# Designing a Binder for a Bacterial Nuclease Surface, Swap by Swap

The target is a putative pre-16S rRNA nuclease from Bacteroidota. The chemical problem is a mixed surface: greasy patches lie beside acidic and basic side chains, so a binder must bury hydrophobic groups while matching charges and hydrogen bonds.

Target sequence: MGRILAIDYGLKRCGIAVTDVLGMIPGGLCTVATYTLEKFLSDYIAKEPIDLILVGYPRQMNGQESESMAKIRPFVEKLKKKYPDIPVEYEDERFTSVLAQRSIIEAGIPKMKRRNKGLVDEVSAVIILQSYLERKDYRSSF

Starting design: PELTPEQNLELMNRLIAAFYQGKVRTFDDFKQFMKDQGVEEGTLAFVNMVLVFKRLLKLKRRAEAQ

A model of the two together, with the target as the first chain:
Amino acid sequence: MGRILAIDYGLKRCGIAVTDVLGMIPGGLCTVATYTLEKFLSDYIAKEPIDLILVGYPRQMNGQESESMAKIRPFVEKLKKKYPDIPVEYEDERFTSVLAQRSIIEAGIPKMKRRNKGLVDEVSAVIILQSYLERKDYRSSF
Amino acid sequence: PELTPEQNLELMNRLIAAFYQGKVRTFDDFKQFMKDQGVEEGTLAFVNMVLVFKRLLKLKRRAEAQ
């Protein structure tokens, strides 16, 4: 009965996406400055039922924790304490930026606009949601 | 211009409704729907709605295959 919310967490900006109220259709919501993220979430969760929060999990190909992860992990622990009734999960995002750029190109966005970082961040958050839903669909569709 | 979070969700809900009512079936239908909503091709809102439409088509195909 609630939305799934996904965050593409960046050091300067975060892309946000949510599903419909049935948790089935992902859509881009907005991009926010990272320092405003906690206030945005507080305001949004207060007015919209959220069943799950997904946070992109940046993994380097060599297995090292990224610089972003040093910021993401404390943020996620804060969320879990503040919203104990809302599960918070990581979603692998190693290729979400590439897939976001591909989706932007396929949608016909002009070359000059394709470098808009907010555009990429928001589309990447949608792809995080899509990845989760594709895995859930596999388990449920049998 | 970028839509507000509330406008993005409202647009998504309109597209979902139109899809299940059979009013938006093809990509040409989708493009006309976006034009009717005042959403130009090449905008962030358009990209977001392309992703929504692709998801709706996928869910429809899965429902038909069962």

This 66-residue minibinder meets the target through helix 1 and helix 3. Helix 1 sets Pro5 and Leu9 near the target's Leu29. On helix 3, Val47, Val50 and Leu51 cover hydrophobic residues, while Arg55 and Arg62 pair with the target's Asp137.

Everything here, structures and outcomes alike, is computed; no binding has been measured. Each variant is compared with the working design, the best so far, and replaces it only if it ranks better.

## Glutamate 10 to arginine

Q: What happens when this helix 1 residue reverses its charge?

A: The swap is predicted to be neutral, so the working design stays. Neither Glu10 nor Arg10 holds a lasting contact with the target, which probably explains why even a charge reversal matters little. Elsewhere, the binder's Val47 gains contact with the target's Ile104.

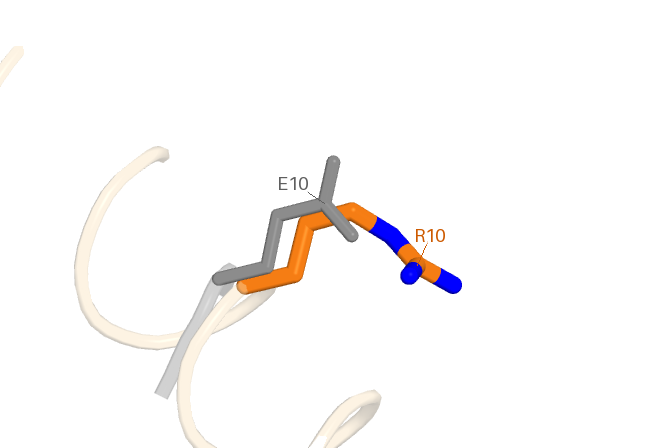
Glutamate 10 to arginine, with the old side chain gray and the new one orange; target residues are blue in these close-ups, but none is near enough to be drawn here. In every panel, a dashed line is a polar contact in that particular model; the text follows the consensus of the predictions, so the two can differ.

## Leucine 9 to glutamine

Q: Helix 1 places Leu9 against the target's Leu29. What does a polar side chain do here?

A: This variant ranks better and becomes the working design. Gln9 keeps the contact with Leu29 and adds both contact and a hydrogen bond with the target's Tyr44. The likely benefit is a polar partner gained without giving up the greasy neighbor.

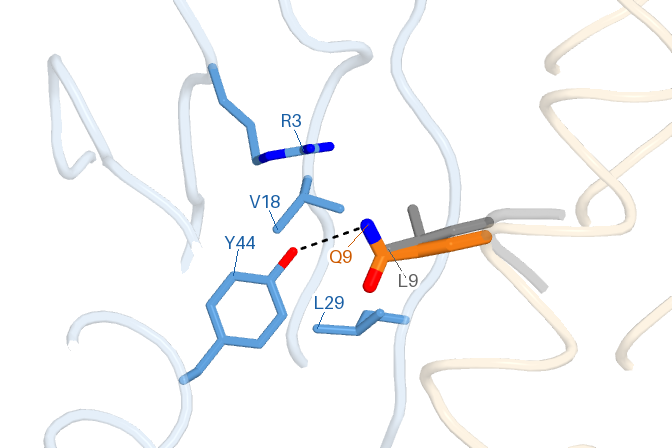
Leucine 9 to glutamine, with target residues Arg3, Val18, Leu29 and Tyr44.

## Proline 5 to leucine, asparagine 8 to tyrosine, valine 47 to phenylalanine

Q: What do three larger side chains do, two on helix 1 and one on helix 3?

A: Together they are predicted to be strongly deleterious, and the working design stays. Before the swaps, Pro5 touches the target's Leu29 and Cys30, Asn8 hydrogen-bonds to Leu29's backbone, and Val47 covers Ala107 and Ile109. The variant has no reliable modelled placement, so its new contacts are unknown. Added bulk may be the trouble, but the swaps cannot be separated.

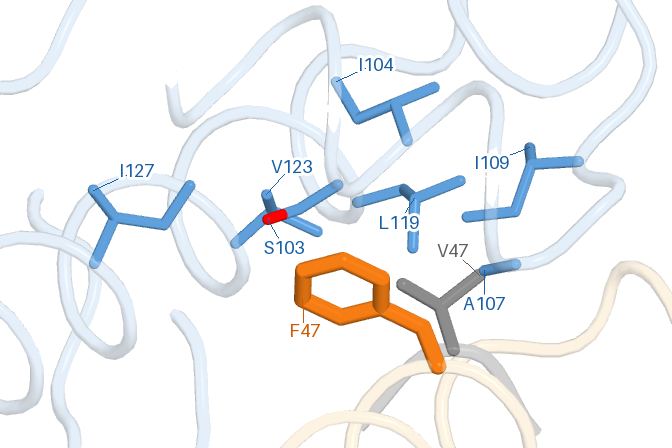
Valine 47 to phenylalanine, with target residues including Ala107, Ile109 and Leu119.

## Arginine 62 to tyrosine

Q: Arg62, on helix 3, forms a salt bridge with the target's Asp137. Can an aromatic ring replace it?

A: Predicted affinity decreases, and the swap is dropped. Tyr62 still touches Asp137 but has no positive charge to pair with it, a probable reason for the loss. The binder's Val50 also loses its contact with the target's Ala107.

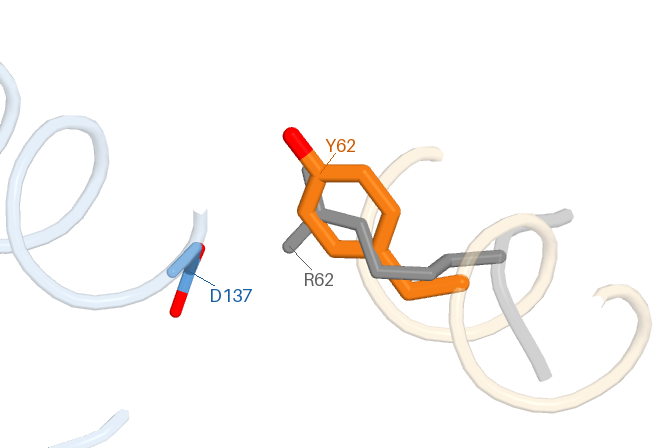
Arginine 62 to tyrosine, with target residue Asp137.

## Proline 1 to glutamine, lysine 58 to leucine

Q: What follows from changing the binder's first residue and removing a helix 3 charge?

A: The pair is predicted to be beneficial and is carried forward. Residue 1 has no lasting target contact before or after. Lys58 gives up a salt bridge with the target's Glu134, and Leu58 finds no steady replacement. The contacts do not explain the gain, nor show which swap supplies it.

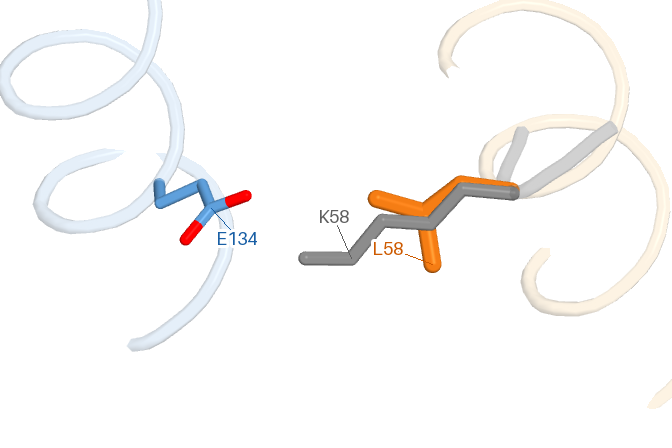
Lysine 58 to leucine, with target residue Glu134.

## Proline 5 to arginine

Q: How does a long, charged side chain fare at position 5 of helix 1?

A: It brings a large predicted loss, so proline remains. Pro5 rests against the target's Leu29 and Cys30, whereas the variant has no dependable modelled pose. A likely reason is that a positive charge suits this greasy spot poorly.

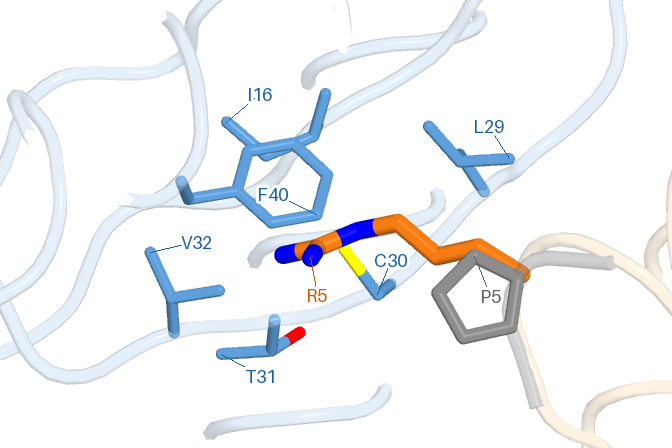
Proline 5 to arginine, laid onto the earlier design's pose, with target residues including Leu29, Cys30 and Phe40.

## Isoleucine 16 to leucine

Q: Does helix 1 notice a swap between two hydrophobic residues of equal size?

A: Yes: the variant is predicted to bind far worse and is set aside. Leu16 still touches the target's Ile25, as Ile16 does, but the binder's Leu59 loses its contact with Met24. Since size and polarity barely change, side-chain shape may matter here, though the contacts account for the large drop only partly.

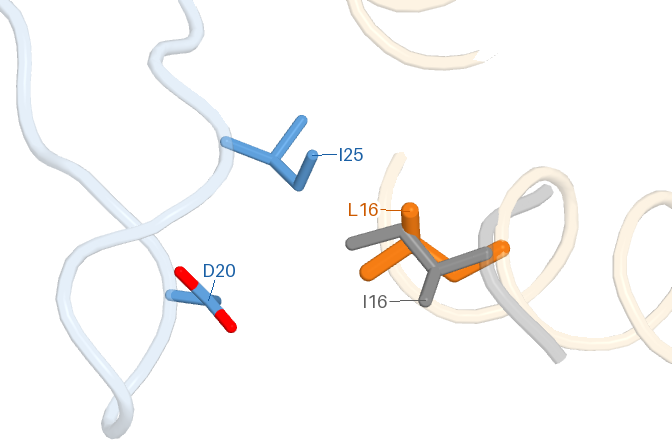
Isoleucine 16 to leucine, with target residues Asp20 and Ile25.

## Methionine 12 to aspartate, valine 52 to isoleucine, lysine 54 to serine

Q: What if helix 1 gains a negative charge while helix 3 gains a methyl group and loses a positive charge?

A: The combination ranks far worse, and the working design is unchanged. Met12 sits lightly among target residues including Asp20 and Ile25, Val52 covers Ile25, and Lys54 forms a salt bridge with Glu106. No trustworthy pose shows what replaces these contacts. Aspartate near the target's Asp20 could be repelled, but the blame cannot be divided.

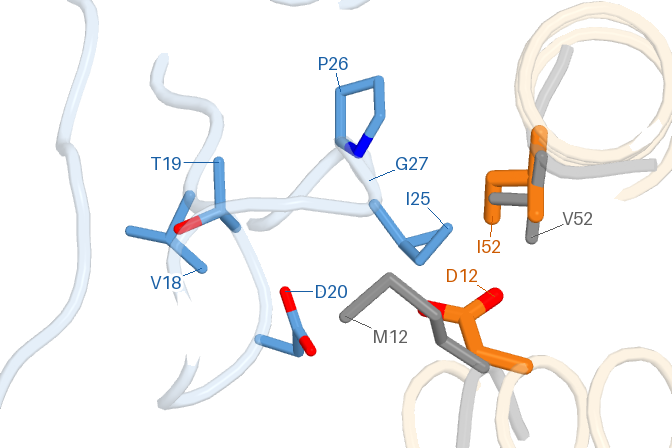
Valine 52 to isoleucine and methionine 12 to aspartate, with target residues including Asp20, Ile25 and Pro26.

## Proline 5 to methionine, arginine 55 to phenylalanine

Q: Can two hydrophobic side chains take over from Pro5 and the well-connected Arg55?

A: The pair is predicted to be strongly deleterious and goes no further. Met5 keeps Leu29 and reaches the target's Phe40 and Tyr44, but loses Cys30. Phe55 still covers Ile25, Pro26 and Leu133, yet lacks Arg55's hydrogen bond to Met24's backbone and salt bridge with Asp137. Losing those polar links is a plausible cause, though Met5 may contribute. The binder's Gln9, Val52 and Leu59 also lose contacts.

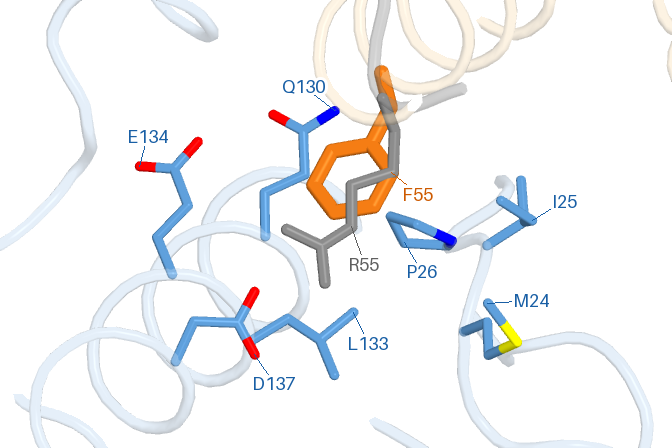
Arginine 55 to phenylalanine, with target residues including Met24, Ile25, Leu133 and Asp137.

## Leucine 44 to phenylalanine, asparagine 48 to leucine, arginine 62 to glutamine

Q: What happens when helix 3 takes on more greasy surface and gives up a charge?

A: This variant ranks worse, so none of its swaps is kept. Phe44 holds the target's Leu119 and reaches Ile109 and Lys113, but leaves Glu122. Leu48 loses Asn48's hydrogen bond to Glu122, and Gln62 loses the salt bridge with Asp137. Lost polar pairing may outweigh the added contact, although no single swap can be blamed.

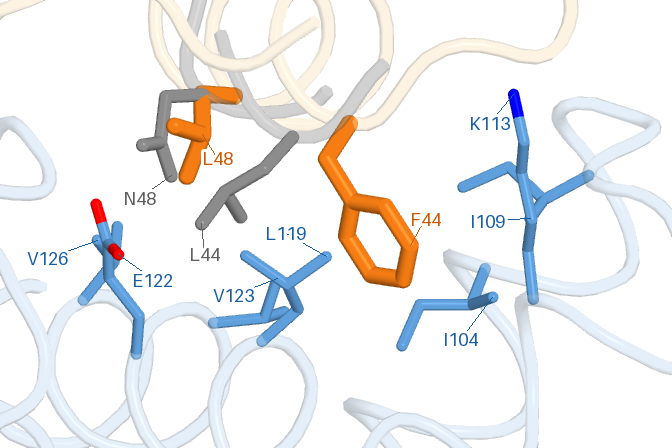
Leucine 44 to phenylalanine and asparagine 48 to leucine, with target residues including Ile109, Leu119 and Glu122.

## Glutamine 9 to histidine, threonine 43 to serine, leucine 58 to lysine

Q: What do a ring at position 9, a smaller loop residue and a restored lysine 58 do together?

A: They bring a large predicted loss, and the working design stands. His9 keeps Gln9's contacts with the target's Leu29 and Tyr44, including the hydrogen bond. Ser43 loses a light touch on Ile109, while Lys58 regains the salt bridge with Glu134. These contacts do not explain so large a drop.

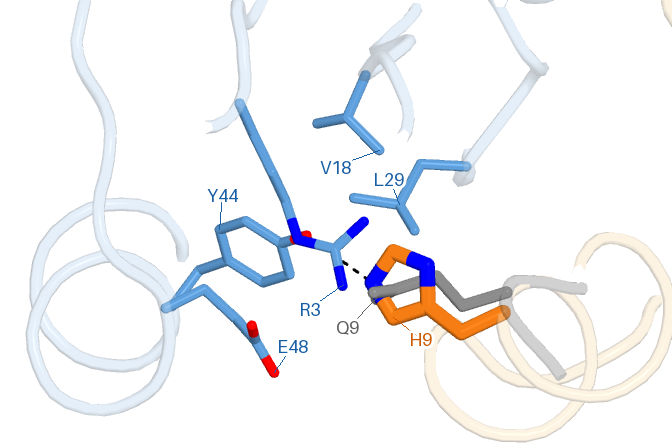
Glutamine 9 to histidine, with target residues including Leu29, Tyr44 and Glu48.

## Arginine 55 to phenylalanine, arginine 62 to leucine

Q: Can helix 3 do without both of these arginines?

A: Predicted affinity decreases sharply, so both arginines stay. Each forms a salt bridge with the target's Asp137, and Arg55 also hydrogen-bonds to Met24's backbone. The variant's pose is too uncertain to read, but neither new side chain can supply a positive charge, a likely weakness.

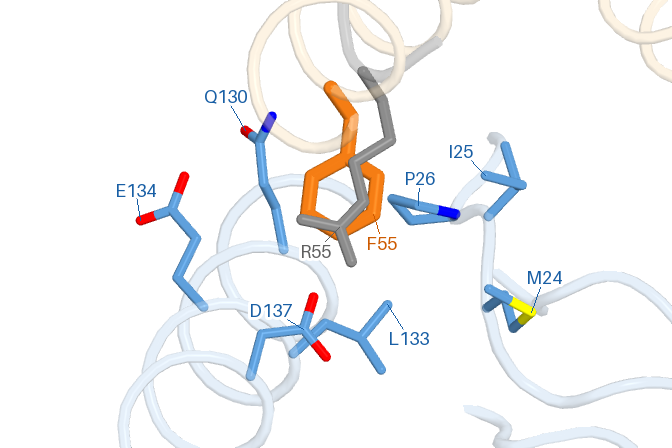
Arginine 55 to phenylalanine, with target residues including Met24, Pro26, Glu134 and Asp137.

## Asparagine 13 to glutamate

Q: What does a negative charge do at this helix 1 position, where Asn13 has no steady target contact?

A: The swap is predicted to be beneficial and joins the working design. Glu13 comes lightly against the target's Arg3, and opposite charges plausibly help. The binder's Pro5 also gains contact with Phe40.

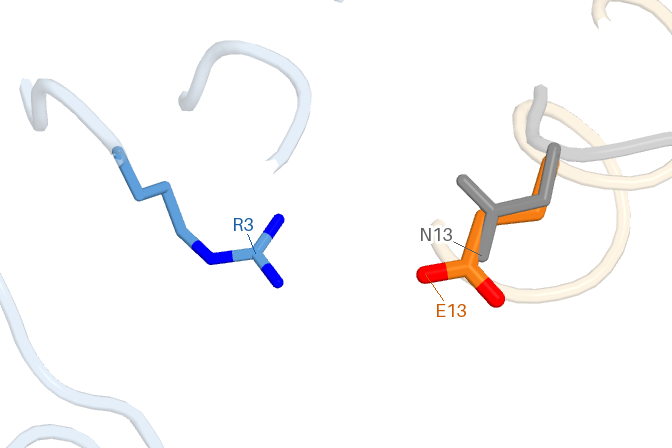
Asparagine 13 to glutamate, with target residue Arg3.

## Glutamate 6 to methionine

Q: Does it matter if helix 1 trades this charge for a greasy side chain?

A: Hardly: the variant ranks about level, and Glu6 stays for now. Glu6 only grazes the target's Lys47, and Met6 only grazes Glu48. One slight contact replaces another, which fits the flat result.

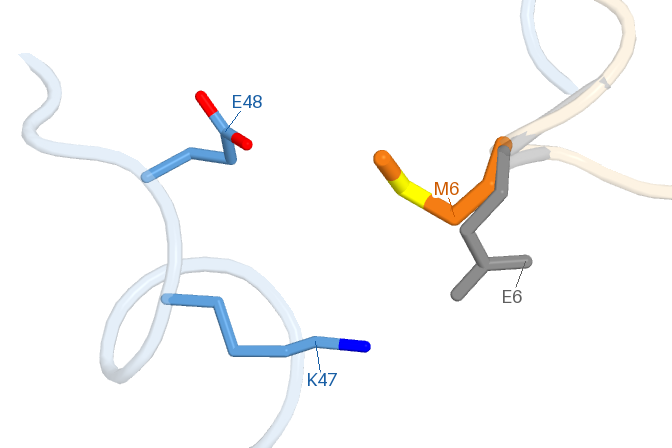
Glutamate 6 to methionine, with target residues Lys47 and Glu48.

## Glutamate 6 to methionine, glutamate 41 to aspartate, leucine 44 to isoleucine

Q: What if the same position 6 swap comes with a shorter loop acid and a reshaped helix 3 residue?

A: The trio is predicted to bind better and becomes the working design. Asp41 lightly meets the target's Lys113, and Ile44 keeps Leu119 while exchanging Glu122 for Gly118. Glu13 now forms a salt bridge with Arg3. Since methionine 6 alone is neutral, the gain probably needs one or both of the other swaps, but which one is unresolved.

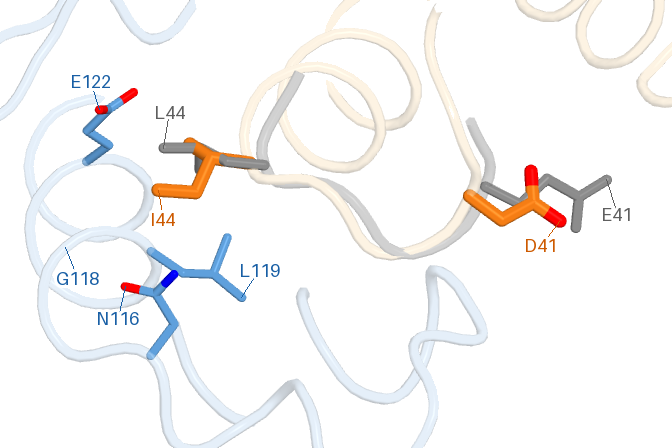
Leucine 44 to isoleucine and glutamate 41 to aspartate, with target residues including Gly118, Leu119 and Glu122.

## Asparagine 48 to glutamate

Q: Asn48 touches the target's Gly28 and hydrogen-bonds to Glu122. What does a negative charge do in its place?

A: It is predicted to be strongly deleterious, and Asn48 is retained. Glu48 gains a hydrogen bond to Gly28's backbone but sits near the target's Glu122, where the two negative charges probably repel. Arg55 and Arg62 also lose salt bridges with Glu134.

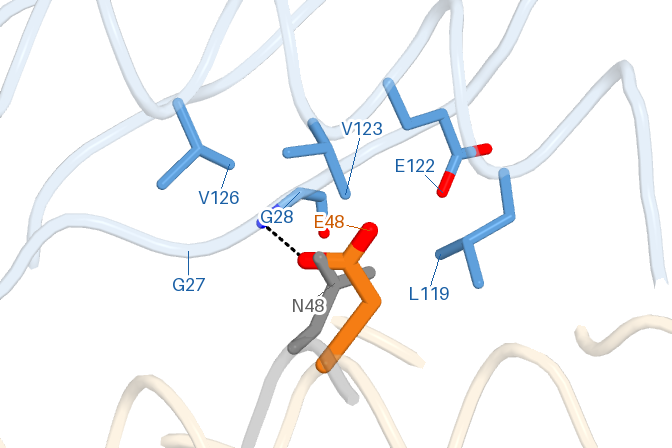
Asparagine 48 to glutamate, with target residues including Gly28, Leu119 and Glu122.

## Glycine 42 to tyrosine

Q: Does a large aromatic ring find a use in this loop?

A: The swap is predicted to be neutral and is not adopted. Tyr42, like Gly42, makes only slight contact with the target's Ile109 and Lys113, so the added size seems to find little new surface.

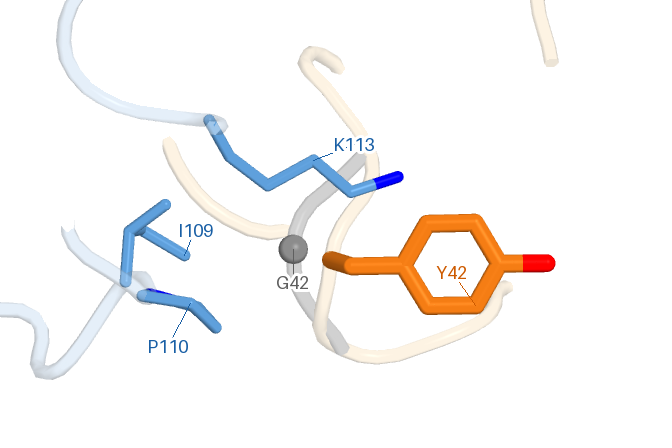
Glycine 42 to tyrosine, with target residues Ile109, Pro110 and Lys113.

## Asparagine 8 to aspartate

Q: What happens when Asn8, which hydrogen-bonds to the backbone of the target's Leu29, becomes a similar-sized acid?

A: The variant ranks far worse, and asparagine stays. Asp8 loses that hydrogen bond and lies near the target's Glu122, so charge repulsion is a likely contributor.

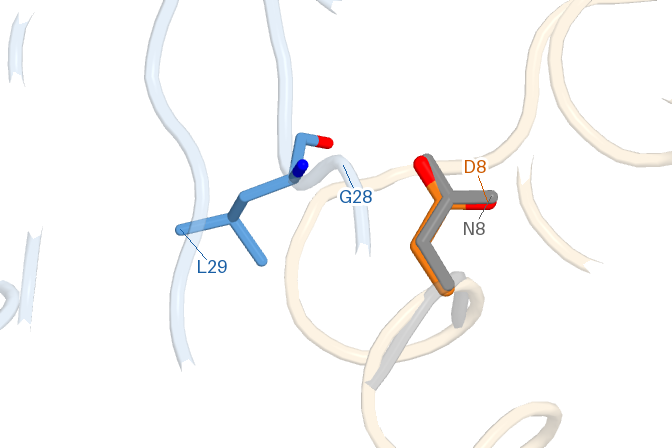
Asparagine 8 to aspartate, with target residues Gly28 and Leu29.

## The best design and what this target wants

The overall best is the working design that gained Met6, Asp41 and Ile44, which also carries Gln1, Gln9, Glu13 and Leu58. It is predicted to bind far better than the start.

Best design: QELTPMQNQELMERLIAAFYQGKVRTFDDFKQFMKDQGVEDGTIAFVNMVLVFKRLLLLKRRAEAQ

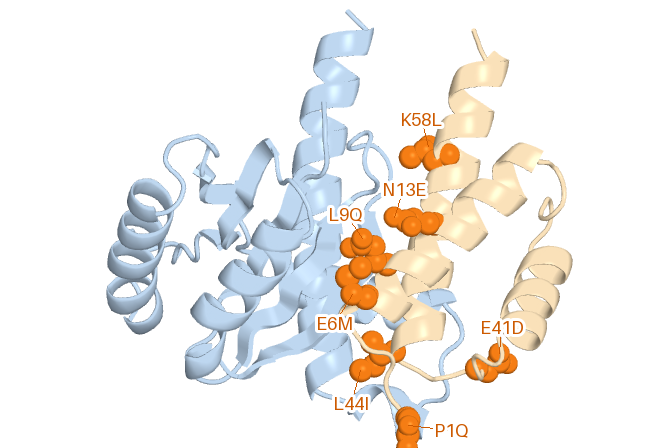
The whole final complex, with the target pale blue, the binder pale orange and the side chains that differ from the start as orange spheres.

On helix 1, the predictions favor Pro5 against Leu29, Cys30 and Phe40, and clearly disfavor arginine there; leucine and methionine fail only in combinations. They favor neutral, hydrogen-bonding Asn8, polar Gln9 near Tyr44, acidic Glu13 facing Arg3, and Ile16 rather than leucine against Ile25.

On helix 3, they favor compact hydrophobic residues at 44, 47, 50, 51 and 52, though the larger versions tried at 44, 47 and 52 came with other swaps. Asn48 should stay uncharged beside Glu122. Arg55 and Arg62 suit the acidic pair Glu134 and Asp137: tyrosine at 62 loses on its own, while the evidence for Arg55 comes from combinations. Lys54 pairs with Glu106, but its own worth is untested. Leucine at 58 appears in a favorable pair without a clear reason.

The main things to avoid are negative charge near Glu122, positive charge at position 5, and trading the arginines for uncharged side chains. Positions 10 and 42 look tolerant, so they offer little leverage in these predictions.